# Side-chain changes in a minibinder against a Suessiales E3 ubiquitin-protein ligase

Target, an E3 ubiquitin-protein ligase from Suessiales (possibly a single domain): MVPMEELPELPESLKDGCPPSVLDEITQFPFIDLPDAYLDLVKDVRKKPCTACRKFPAEPALCLLCGEIVCLGSRACRGQNEREGQCTEHARRCASGQGLFLLPYLAQILAVSAPDCCLWDCPYVDRNGELNPHLKRPCMMHFRLDQQRLASLRQTFTRSSIRREIFLYNEKTGQYIPQAL

Starting minibinder: DEEDEDIFLAFFDDDQMEAEMDNKLFVIEELLEELDDAEGEYKEEVREIVKPYREFLDDHEDGGPDKDELKIEYKKVSKVYQKVQDKLQEEQ

Structure prediction before any mutation:
């Protein structure tokens, strides 16, 4: 397969809102190191409590930018006000209101542009390079990190496209995903 | 009990909820394997407790469980998960 970078570098400085600098266009935004095997990721995450409430979350969210674990959509673990969840609160603190969280027990990405968010496909795939759309319950223990999917995720975040992508997702689905996560 | 329901459950469709429950059952087994070998009797007790939840998922694989039934069973599995996690922490 021909690499995605066959296209010329997009002039990211021409985007409205939060245009990246020329330096940002040259360097990718640093994510934490992710293990190749999804099973190893799950083993690491389950050993860490939520940094806010210090309890082991029923549904953990792993921040890809700093590696902290927070609770996803927990009624008992709210942000500074009870209408905001820890993923929204963390995104405000960690990355100026934007965030990417890997949800280890769901095998999906939560994309945040506070106060809005949506779910994206995970960069981990089965041994055939697929998310197994023909199987009802894919077995995450066999998932491996797909570097091309990871690179695409980094590019989307680096281009500050999260807000646009969340808007498009919400328009397509008609679903409002509130800041309560 | 419904007032204690975590907010994230409202955003999962049926396929995501089934996958989430199956993945949580897998995590429970991984936690059991980390418990001290001396806890063999406890490990087998938990495996017997979770067996009906695995059978529930398998029995409805072609048609899928009713959303309300799935949510109820997920909450039960989540309680087992938390108990095993607490026990593992006591060993540390």
């Amino acid at each position: 397969m021909v690499p995605m970078e066959e296209l010329p570098e997009l002039p990211e400085s021409l985007k409205d809102g939060c245009p990246p600098s020329v330096l940002d266009e040259i360097t990718q935004f640093p994510f934490i190191d992710l293990p190749d095997a999804y099973l190893d990721l799950v083993k690491d995450v389950r050993k860490k409590p939520c940094t806010a409430c210090r309890k082991f979350p029923a549904e953990p969210a792993l921040c890809l930018l700093c590696g902290e674990i927070v609770c996803l959509g927990s009624r008992a673990c709210r942000g500074q006000n009870e209408r905001e969840g820890q993923c929204t609160e963390h995104a405000r603190r960690c990355a100026s209101g934007q965030g990417l969280f890997l949800l280890p027990y769901l095998a999906q990405i939560l994309a945040v542009s506070a106060p809005d968010c949506c779910l994206w496909d995970c960069p981990y795939v089965d041994r055939n390079g697929e998310l197994n759309p023909h199987l009802k319950r894919p077995c995450m223990m066999h998932f491996r990190l797909d570097q091309q999917r990871l690179a695409s995720l980094r590019q989307t975040f680096t281009r500050s496209s999260i807000r646009r992508e969340i808007f498009l997702y919400n328009e397509k689905t008609g679903q409002y995903i509130p800041q309560a996560l | 009990d419904e007032e204690d329901e975590d907010i994230f459950l409202a955003f999962f469709d049926d396929d995501q909820m089934e996958a989430e429950m199956d993945n949580k059952l897998f995590v429970i087994e991984e936690l059991l394997e980390e418990l001290d070998d001396a806890e063999g009797e406890y490990k087998e007790e938990v495996r017997e407790i979770v067996k009906p939840y695995r059978e529930f998922l398998d029995d409805h694989e072609d048609g899928g469980p009713d959303k309300d039934e799935l949510k109820i069973e997920y909450k039960k599995v989540s309680k087992v998960y938390q108990k095993v996690q607490d026990k593992l922490q006591e060993e540390q």

All structures and outcomes here are computed predictions, with no binding measurements behind them.

## Step 1: E5P+E20L

In the starting design, our first baseline, Glu5's backbone hydrogen-bonds to target Arg75. Binder Glu20 touches the target's Tyr105, bonds to its Leu106 backbone and lies near its like-charged Glu59. What do proline and leucine do here?

Prediction: The pair is expected to be harmless but no help, so the baseline stays. Pro5 keeps the backbone bond, and Leu20 rests against target Leu106. Relief of charge repulsion may offset the loss of hydrogen bonding.

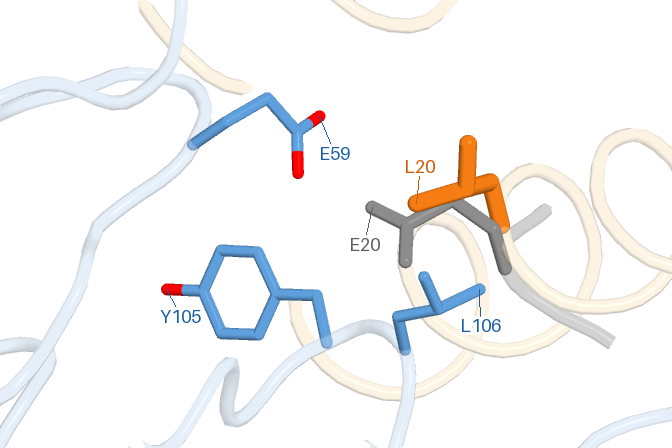
E20L beside target Glu59, Tyr105 and Leu106, with the old side chain gray, the new one orange and target residues blue. In every panel, a dashed line is a polar contact in that particular model; the text counts only contacts that most of the models share.

## Step 2: I7Y+L31M

Binder Ile7 meets target Gly73 and Ala180, while Leu31 leans on target Arg46. How do tyrosine and methionine compare?

Prediction: Together they are expected to enhance affinity, and both enter the baseline. Tyr7 keeps the old contacts, reaches target Arg75 and Arg78, and hydrogen-bonds to Arg75. Met31 still lies against Arg46. An aromatic ring with a hydroxyl plausibly suits these arginines, though neither change is tested alone.

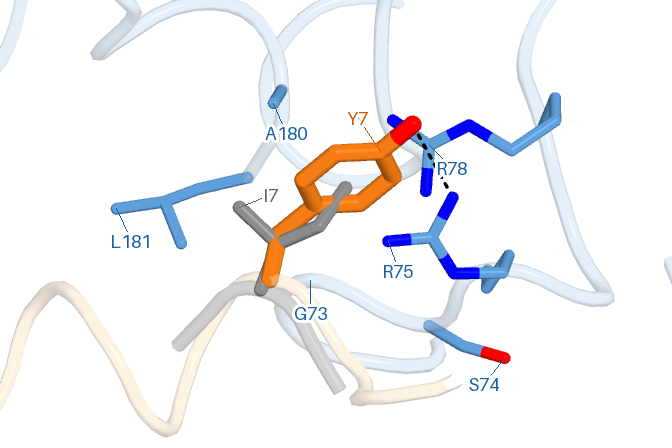
I7Y among target Gly73, Arg75, Arg78 and Ala180.

## Step 3: F11Y+Q85N

In this baseline, Phe11 contacts target Leu119 and Leu181, and Gln85 contacts target Phe56. What follows from adding a hydroxyl to one and shortening the other?

Prediction: The calculation favors the pair, which is carried forward. Tyr11 now sits on target Pro178, and Asn85 hydrogen-bonds to the target's Arg46 backbone. The binder's fourth helix also gains contact with target Ala58 and Lys47, so better seating of that helix may contribute.

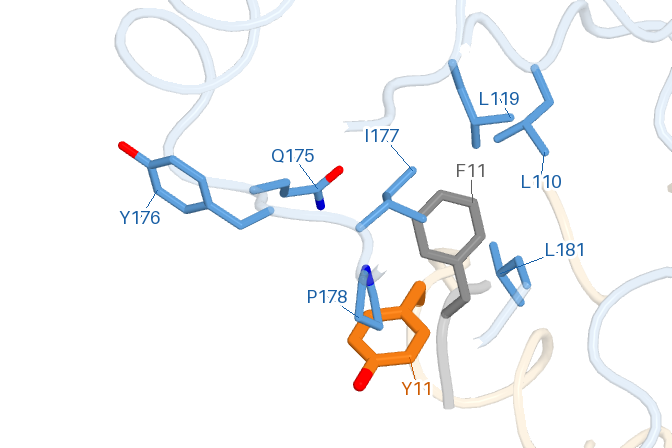
F11Y with target Leu119, Pro178 and Leu181.

## Step 4: E5R+E30Y

Binder Glu5 now has no stable partner, and Glu30 only grazes target Leu39 and Lys43. What if these acids become arginine and tyrosine?

Prediction: The design is far less likely to bind, by the model, and is dropped. Tyr30 settles on target Leu39, but binder Tyr7 and Glu20 lose their hydrogen bonds to Arg75 and Leu106 of the target. Arg5 finds no partner. Removing negative charge near a surface rich in basic residues may be part of the cost.

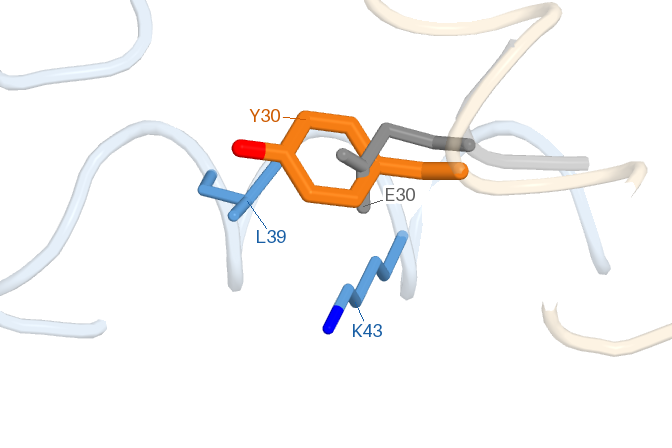
E30Y next to target Leu39 and Lys43.

## Step 5: D4W+F12I

Two binder loop residues, Asp4 and Phe12, touch target Arg75 and Leu106 respectively. How does the design respond to tryptophan and isoleucine?

Prediction: Computed binding is about unchanged, and the baseline stands. Trp4 spreads over target Gly73, Arg78, Glu84, Gly85 and Leu181, while Ile12 holds Leu106. Binder Tyr7, however, loses its grip on Gly73 and Arg75, suggesting that one set of contacts is traded for another.

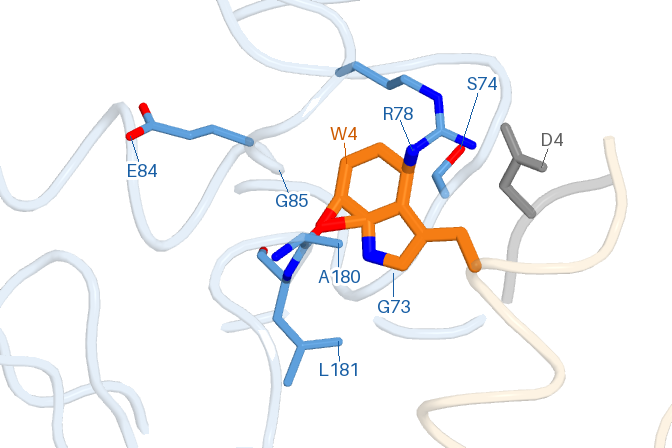
D4W near target Gly73, Arg78, Glu84 and Leu181, with the old binder overlaid on the new pose.

## Step 6: Y11L+Q89W

Binder Tyr11 lies on target Pro178, and Gln89 on target Lys47 and Phe56. What is the effect of making both more hydrophobic?

Prediction: These changes are predicted to be harmful and are not kept. Leu11 exchanges Pro178 for target Leu119, Ile177 and Leu181, and Trp89 gains no new partner. Binder Val27 and Tyr81 also lose contacts. Tyrosine's ring may suit the proline better than leucine suits its new neighbors, though Trp89 could share the blame.

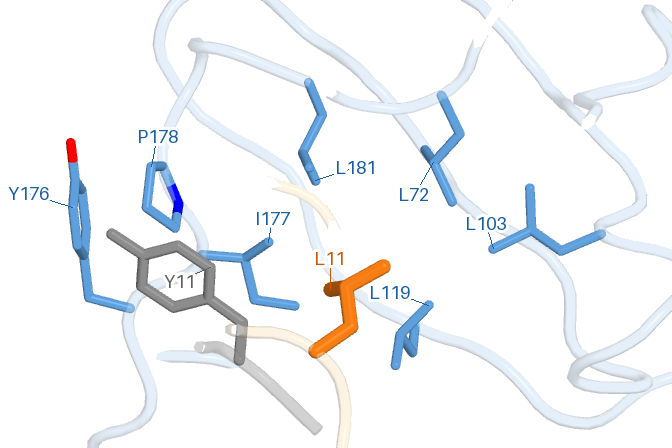
Y11L among target Leu119, Ile177, Pro178 and Leu181.

## Step 7: E20Y+N23I

Binder Glu20 and Asn23 hydrogen-bond to the target backbone at Leu106 and Tyr105 respectively. What happens with tyrosine and isoleucine in their places?

Prediction: Affinity is expected to fall sharply, so the baseline is retained. Tyr20 bonds to target Glu59, and Ile23 meets target Val42, Tyr105 and Met140, but both bonds to the backbone vanish and the binder shifts. Added bulk and lost polar anchoring probably disturb the second helix's fit.

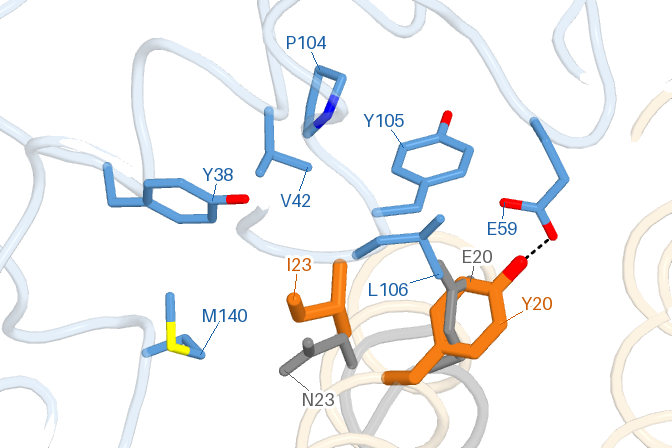
E20Y+N23I with target Val42, Glu59, Tyr105, Leu106 and Met140.

## Step 8: Y74K+Q89D

Binder Tyr74 hydrogen-bonds to target Glu59, while Gln89 rests against target Lys47 and Phe56. How do charged replacements fare?

Prediction: The calculation disfavors them, and neither is adopted. Lys74 forms a salt bridge with Glu59, but Asp89 keeps only Phe56, and the hydrogen bonds from binder Tyr7 and Glu20 disappear. Charged groups are costly to strip of water, which the new bridge may not repay.

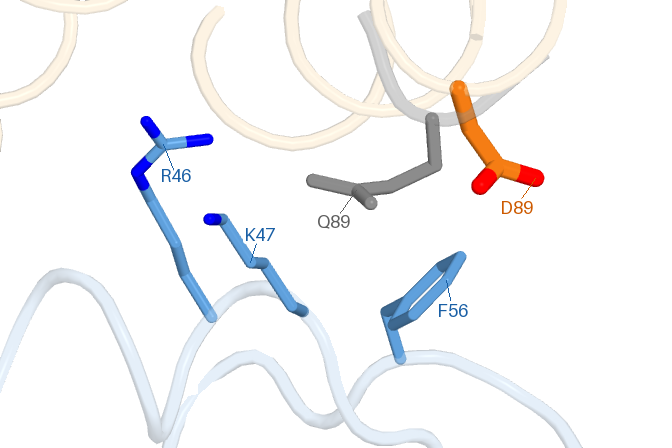
Q89D beside target Arg46, Lys47 and Phe56.

## Step 9: F8G+E30F

Binder Phe8 presses against target Glu59 and Leu72, whereas Glu30 just brushes target Leu39 and Lys43. What comes of removing a ring at one site and adding one at the other?

Prediction: This is predicted to diminish binding greatly, and the baseline holds. Phe30 reaches target Leu39 and Met141, but Gly8 makes almost no contact. Glycine likely leaves a gap and loosens the first helix, although an aromatic residue at position 30 also accompanies the large drop in step 4.

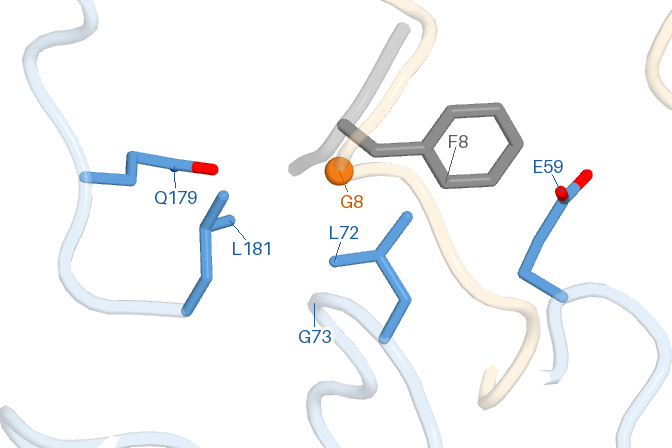
F8G with target Glu59, Leu72, Gly73 and Leu181.

## Step 10: D22F+V27N

Binder Asp22 forms a salt bridge with target Arg137, and Val27 touches target Tyr105. What if the acid turns aromatic and the valine polar?

Prediction: The model finds the pair harmless, with no gain to carry forward. Phe22 lies on target Arg137 and Pro138, while Asn27 hardly reaches the target. Binder Asp58 and Glu61 also lose their bridges to Arg137, so those ion pairs seem either modest in value or replaceable by packing.

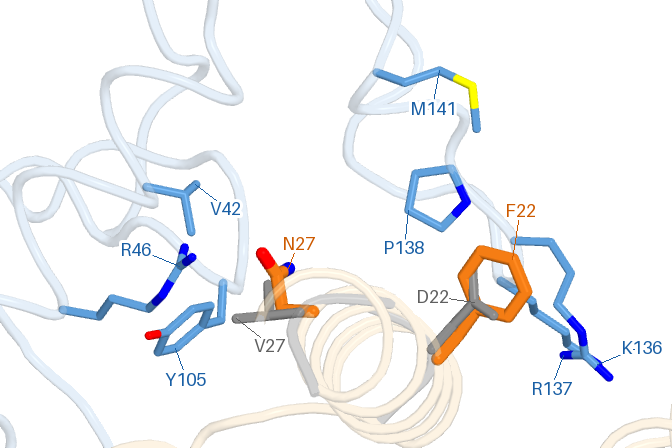
D22F+V27N with target Val42, Arg46, Tyr105, Arg137 and Pro138.

## Step 11: Y7I+Y81P

Binder Tyr7 engages target Gly73, Arg75, Arg78 and Ala180. Binder Tyr81 touches the target's Ala58 and hydrogen-bonds to its Tyr105. Where do isoleucine and proline leave the design?

Prediction: It is less likely to bind, by the model, and is set aside. Ile7 only skims target Ile177 and Pro178, and Pro81 touches Tyr105 without a hydrogen bond. The result fits a useful role for Tyr7, but proline may also strain the fourth helix.

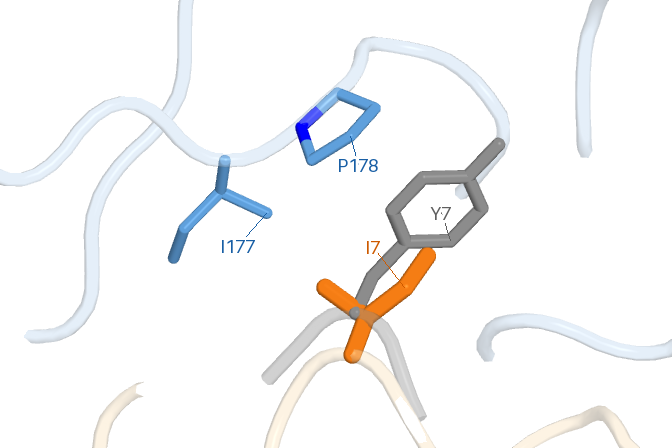
Y7I near target Ile177 and Pro178, with the old binder superimposed on the new pose.

## Step 12: Y11D+L57I

Binder Tyr11 covers target Pro178, and Leu57 makes glancing contact with target Arg137. What do aspartate and isoleucine bring?

Prediction: They are expected to reduce affinity, leaving the baseline in place. Asp11 meets target Ile177 instead of Pro178, and Ile57 has no lasting contact. A small charged group is probably a poor match for this nonpolar stretch of the target.

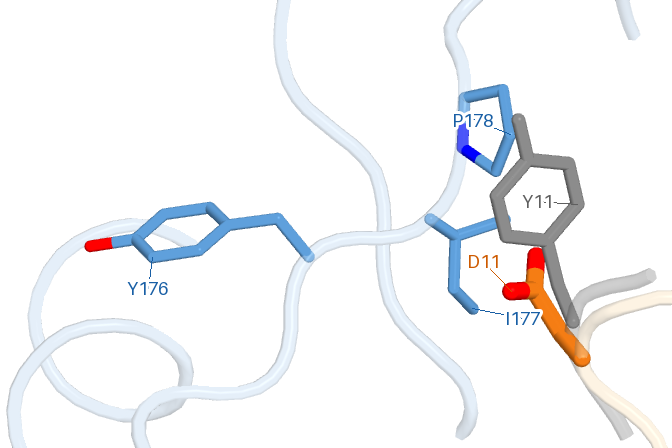
Y11D alongside target Tyr176, Ile177 and Pro178.

## Step 13: R54F+Q82L

Binder Arg54 sits near the like-charged target Arg137, and Gln82 touches target Ala58. Do nonpolar replacements make a difference?

Prediction: The pair is neutral in the calculation and is not taken up. Phe54 ends the charge repulsion without gaining a partner. Leu82 keeps Ala58, though binder Tyr81 loses it. The repulsion may have cost little to begin with.

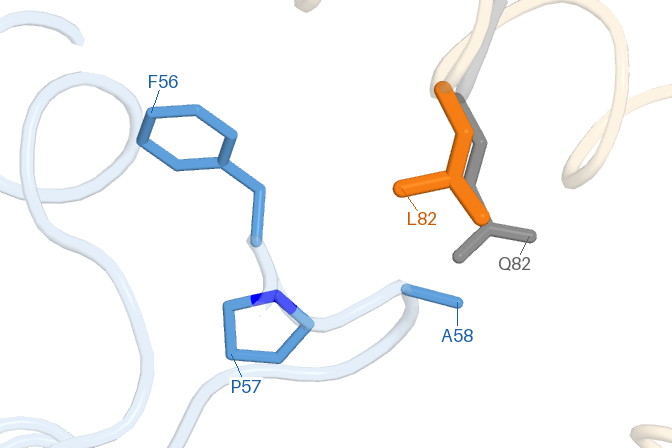
Q82L by target Phe56, Pro57 and Ala58.

## Step 14: E20I+D22S

Binder Glu20 bonds to the target's Leu106 backbone close to its Glu59, and Asp22 pairs with target Arg137. What results when both acids go?

Prediction: The exchange is predicted to be harmless, without displacing the baseline. Ile20 nestles against target Glu59, Tyr105 and Leu106, while Ser22 makes no persistent contact. As in step 1, aliphatic packing at position 20 appears able to stand in for glutamate's hydrogen bond.

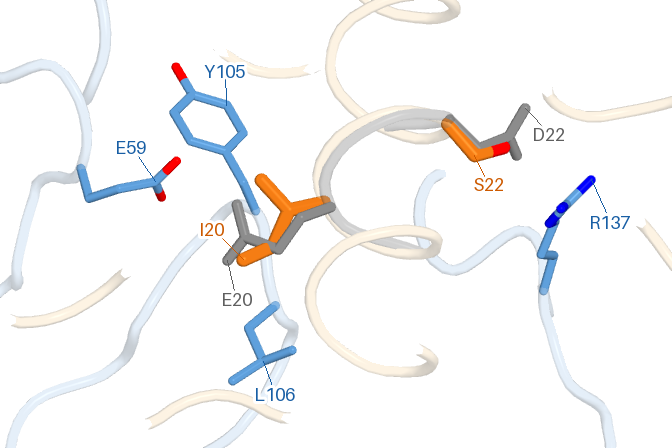
E20I+D22S with target Glu59, Tyr105, Leu106 and Arg137.

## Step 15: D15L+L88M

Binder Asp15 has no regular target partner, and Leu88 scarcely reaches target Arg46. How do leucine and methionine affect binding?

Prediction: The calculation strongly disfavors them, and they are discarded. Neither new side chain gains a contact, while binder Glu20, Glu61 and Gln82 lose interactions. The contacts at the changed sites do not explain so large a drop.

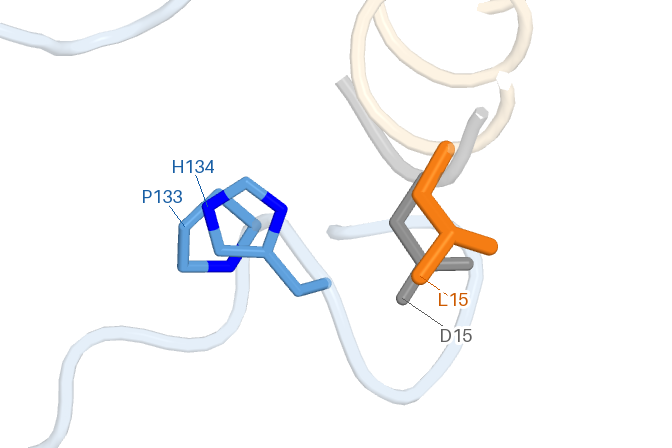
D15L with target Pro133 and His134.

## Step 16: D1E+S78F

Binder Asp1 makes no sustained contact, and Ser78 lightly touches target Ala58. What happens when both side chains grow?

Prediction: The changes are predicted to be very harmful, so the baseline remains. Glu1 stays free and Phe78 presses on Ala58, while binder Glu20 loses hold of target Leu106. The ring may crowd a tight spot and disturb neighboring contacts.

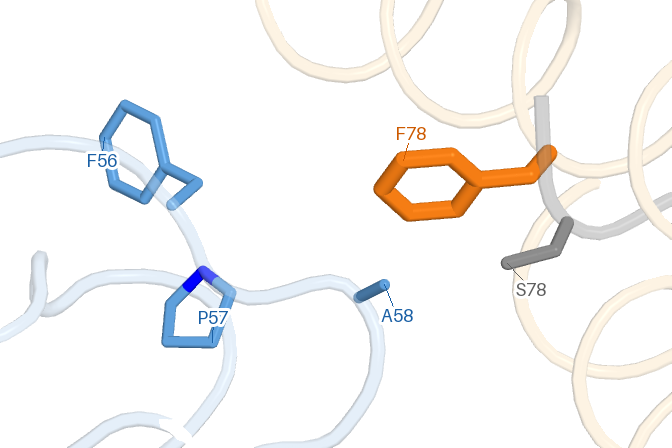
S78F beside target Phe56, Pro57 and Ala58.

## Step 17: Y11K+L57E

Binder Tyr11 rests on target Pro178, with Leu57 at the fringe of target Arg137. What do lysine and glutamate do at these sites?

Prediction: They are expected to reduce affinity substantially and are rejected. Lys11 merely grazes target Gln175 and Tyr176, and Glu57 forms no bridge to Arg137. Binder Tyr7 also loses target Gly73 and Arg75, hinting that position 11 helps seat the first helix.

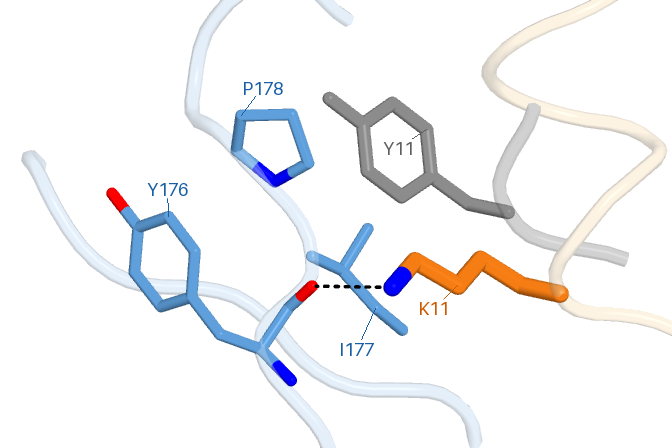
Y11K near target Tyr176, Ile177 and Pro178.

## The resulting design: I7Y+F11Y+L31M+Q85N

The best design is the baseline set in step 3. By the model, it is far more likely to bind than the start, and its interface is predicted with confidence.

Final sequence: DEEDEDYFLAYFDDDQMEAEMDNKLFVIEEMLEELDDAEGEYKEEVREIVKPYREFLDDHEDGGPDKDELKIEYKKVSKVYQKVNDKLQEEQ

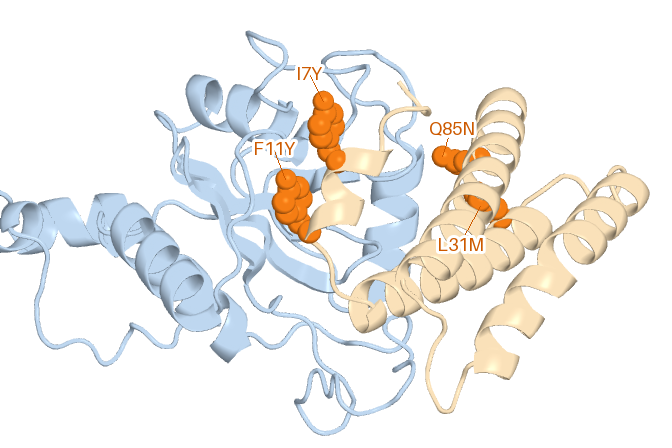
The whole final complex, with the target pale blue, the binder pale orange and the side chains of I7Y+F11Y+L31M+Q85N as orange spheres.

## What this target wants from a binder

Because the changes come in pairs, preferences at single positions are inferences. On the binder's first helix, the predictions favor aromatic residues: Tyr7 against target Arg75 and Arg78, Phe8 against target Glu59 and Leu72, and Tyr11 on target Pro178.

On the second helix, the favored design has Asn23 and Lys24 hydrogen-bonding to the target backbone, Phe26 on target Met141, and Met31 and Glu34 at target Arg46. Position 20 accepts glutamate, leucine or isoleucine. On the fourth helix, Tyr74, Tyr81 and Asn85 offer hydrogen bonds to the target's Glu59, Tyr105 and Arg46 backbone respectively. Salt bridges to target Arg137 appear more negotiable.

The predictions disfavor designs with leucine or a charge at binder position 11, glycine at 8, proline at 81, an aromatic ring at 30 or 78, or the pairs E20Y+N23I, Y74K+Q89D and D15L+L88M. Overall, they favor keeping the existing aromatic and polar anchors seated over adding hydrophobic bulk at their expense.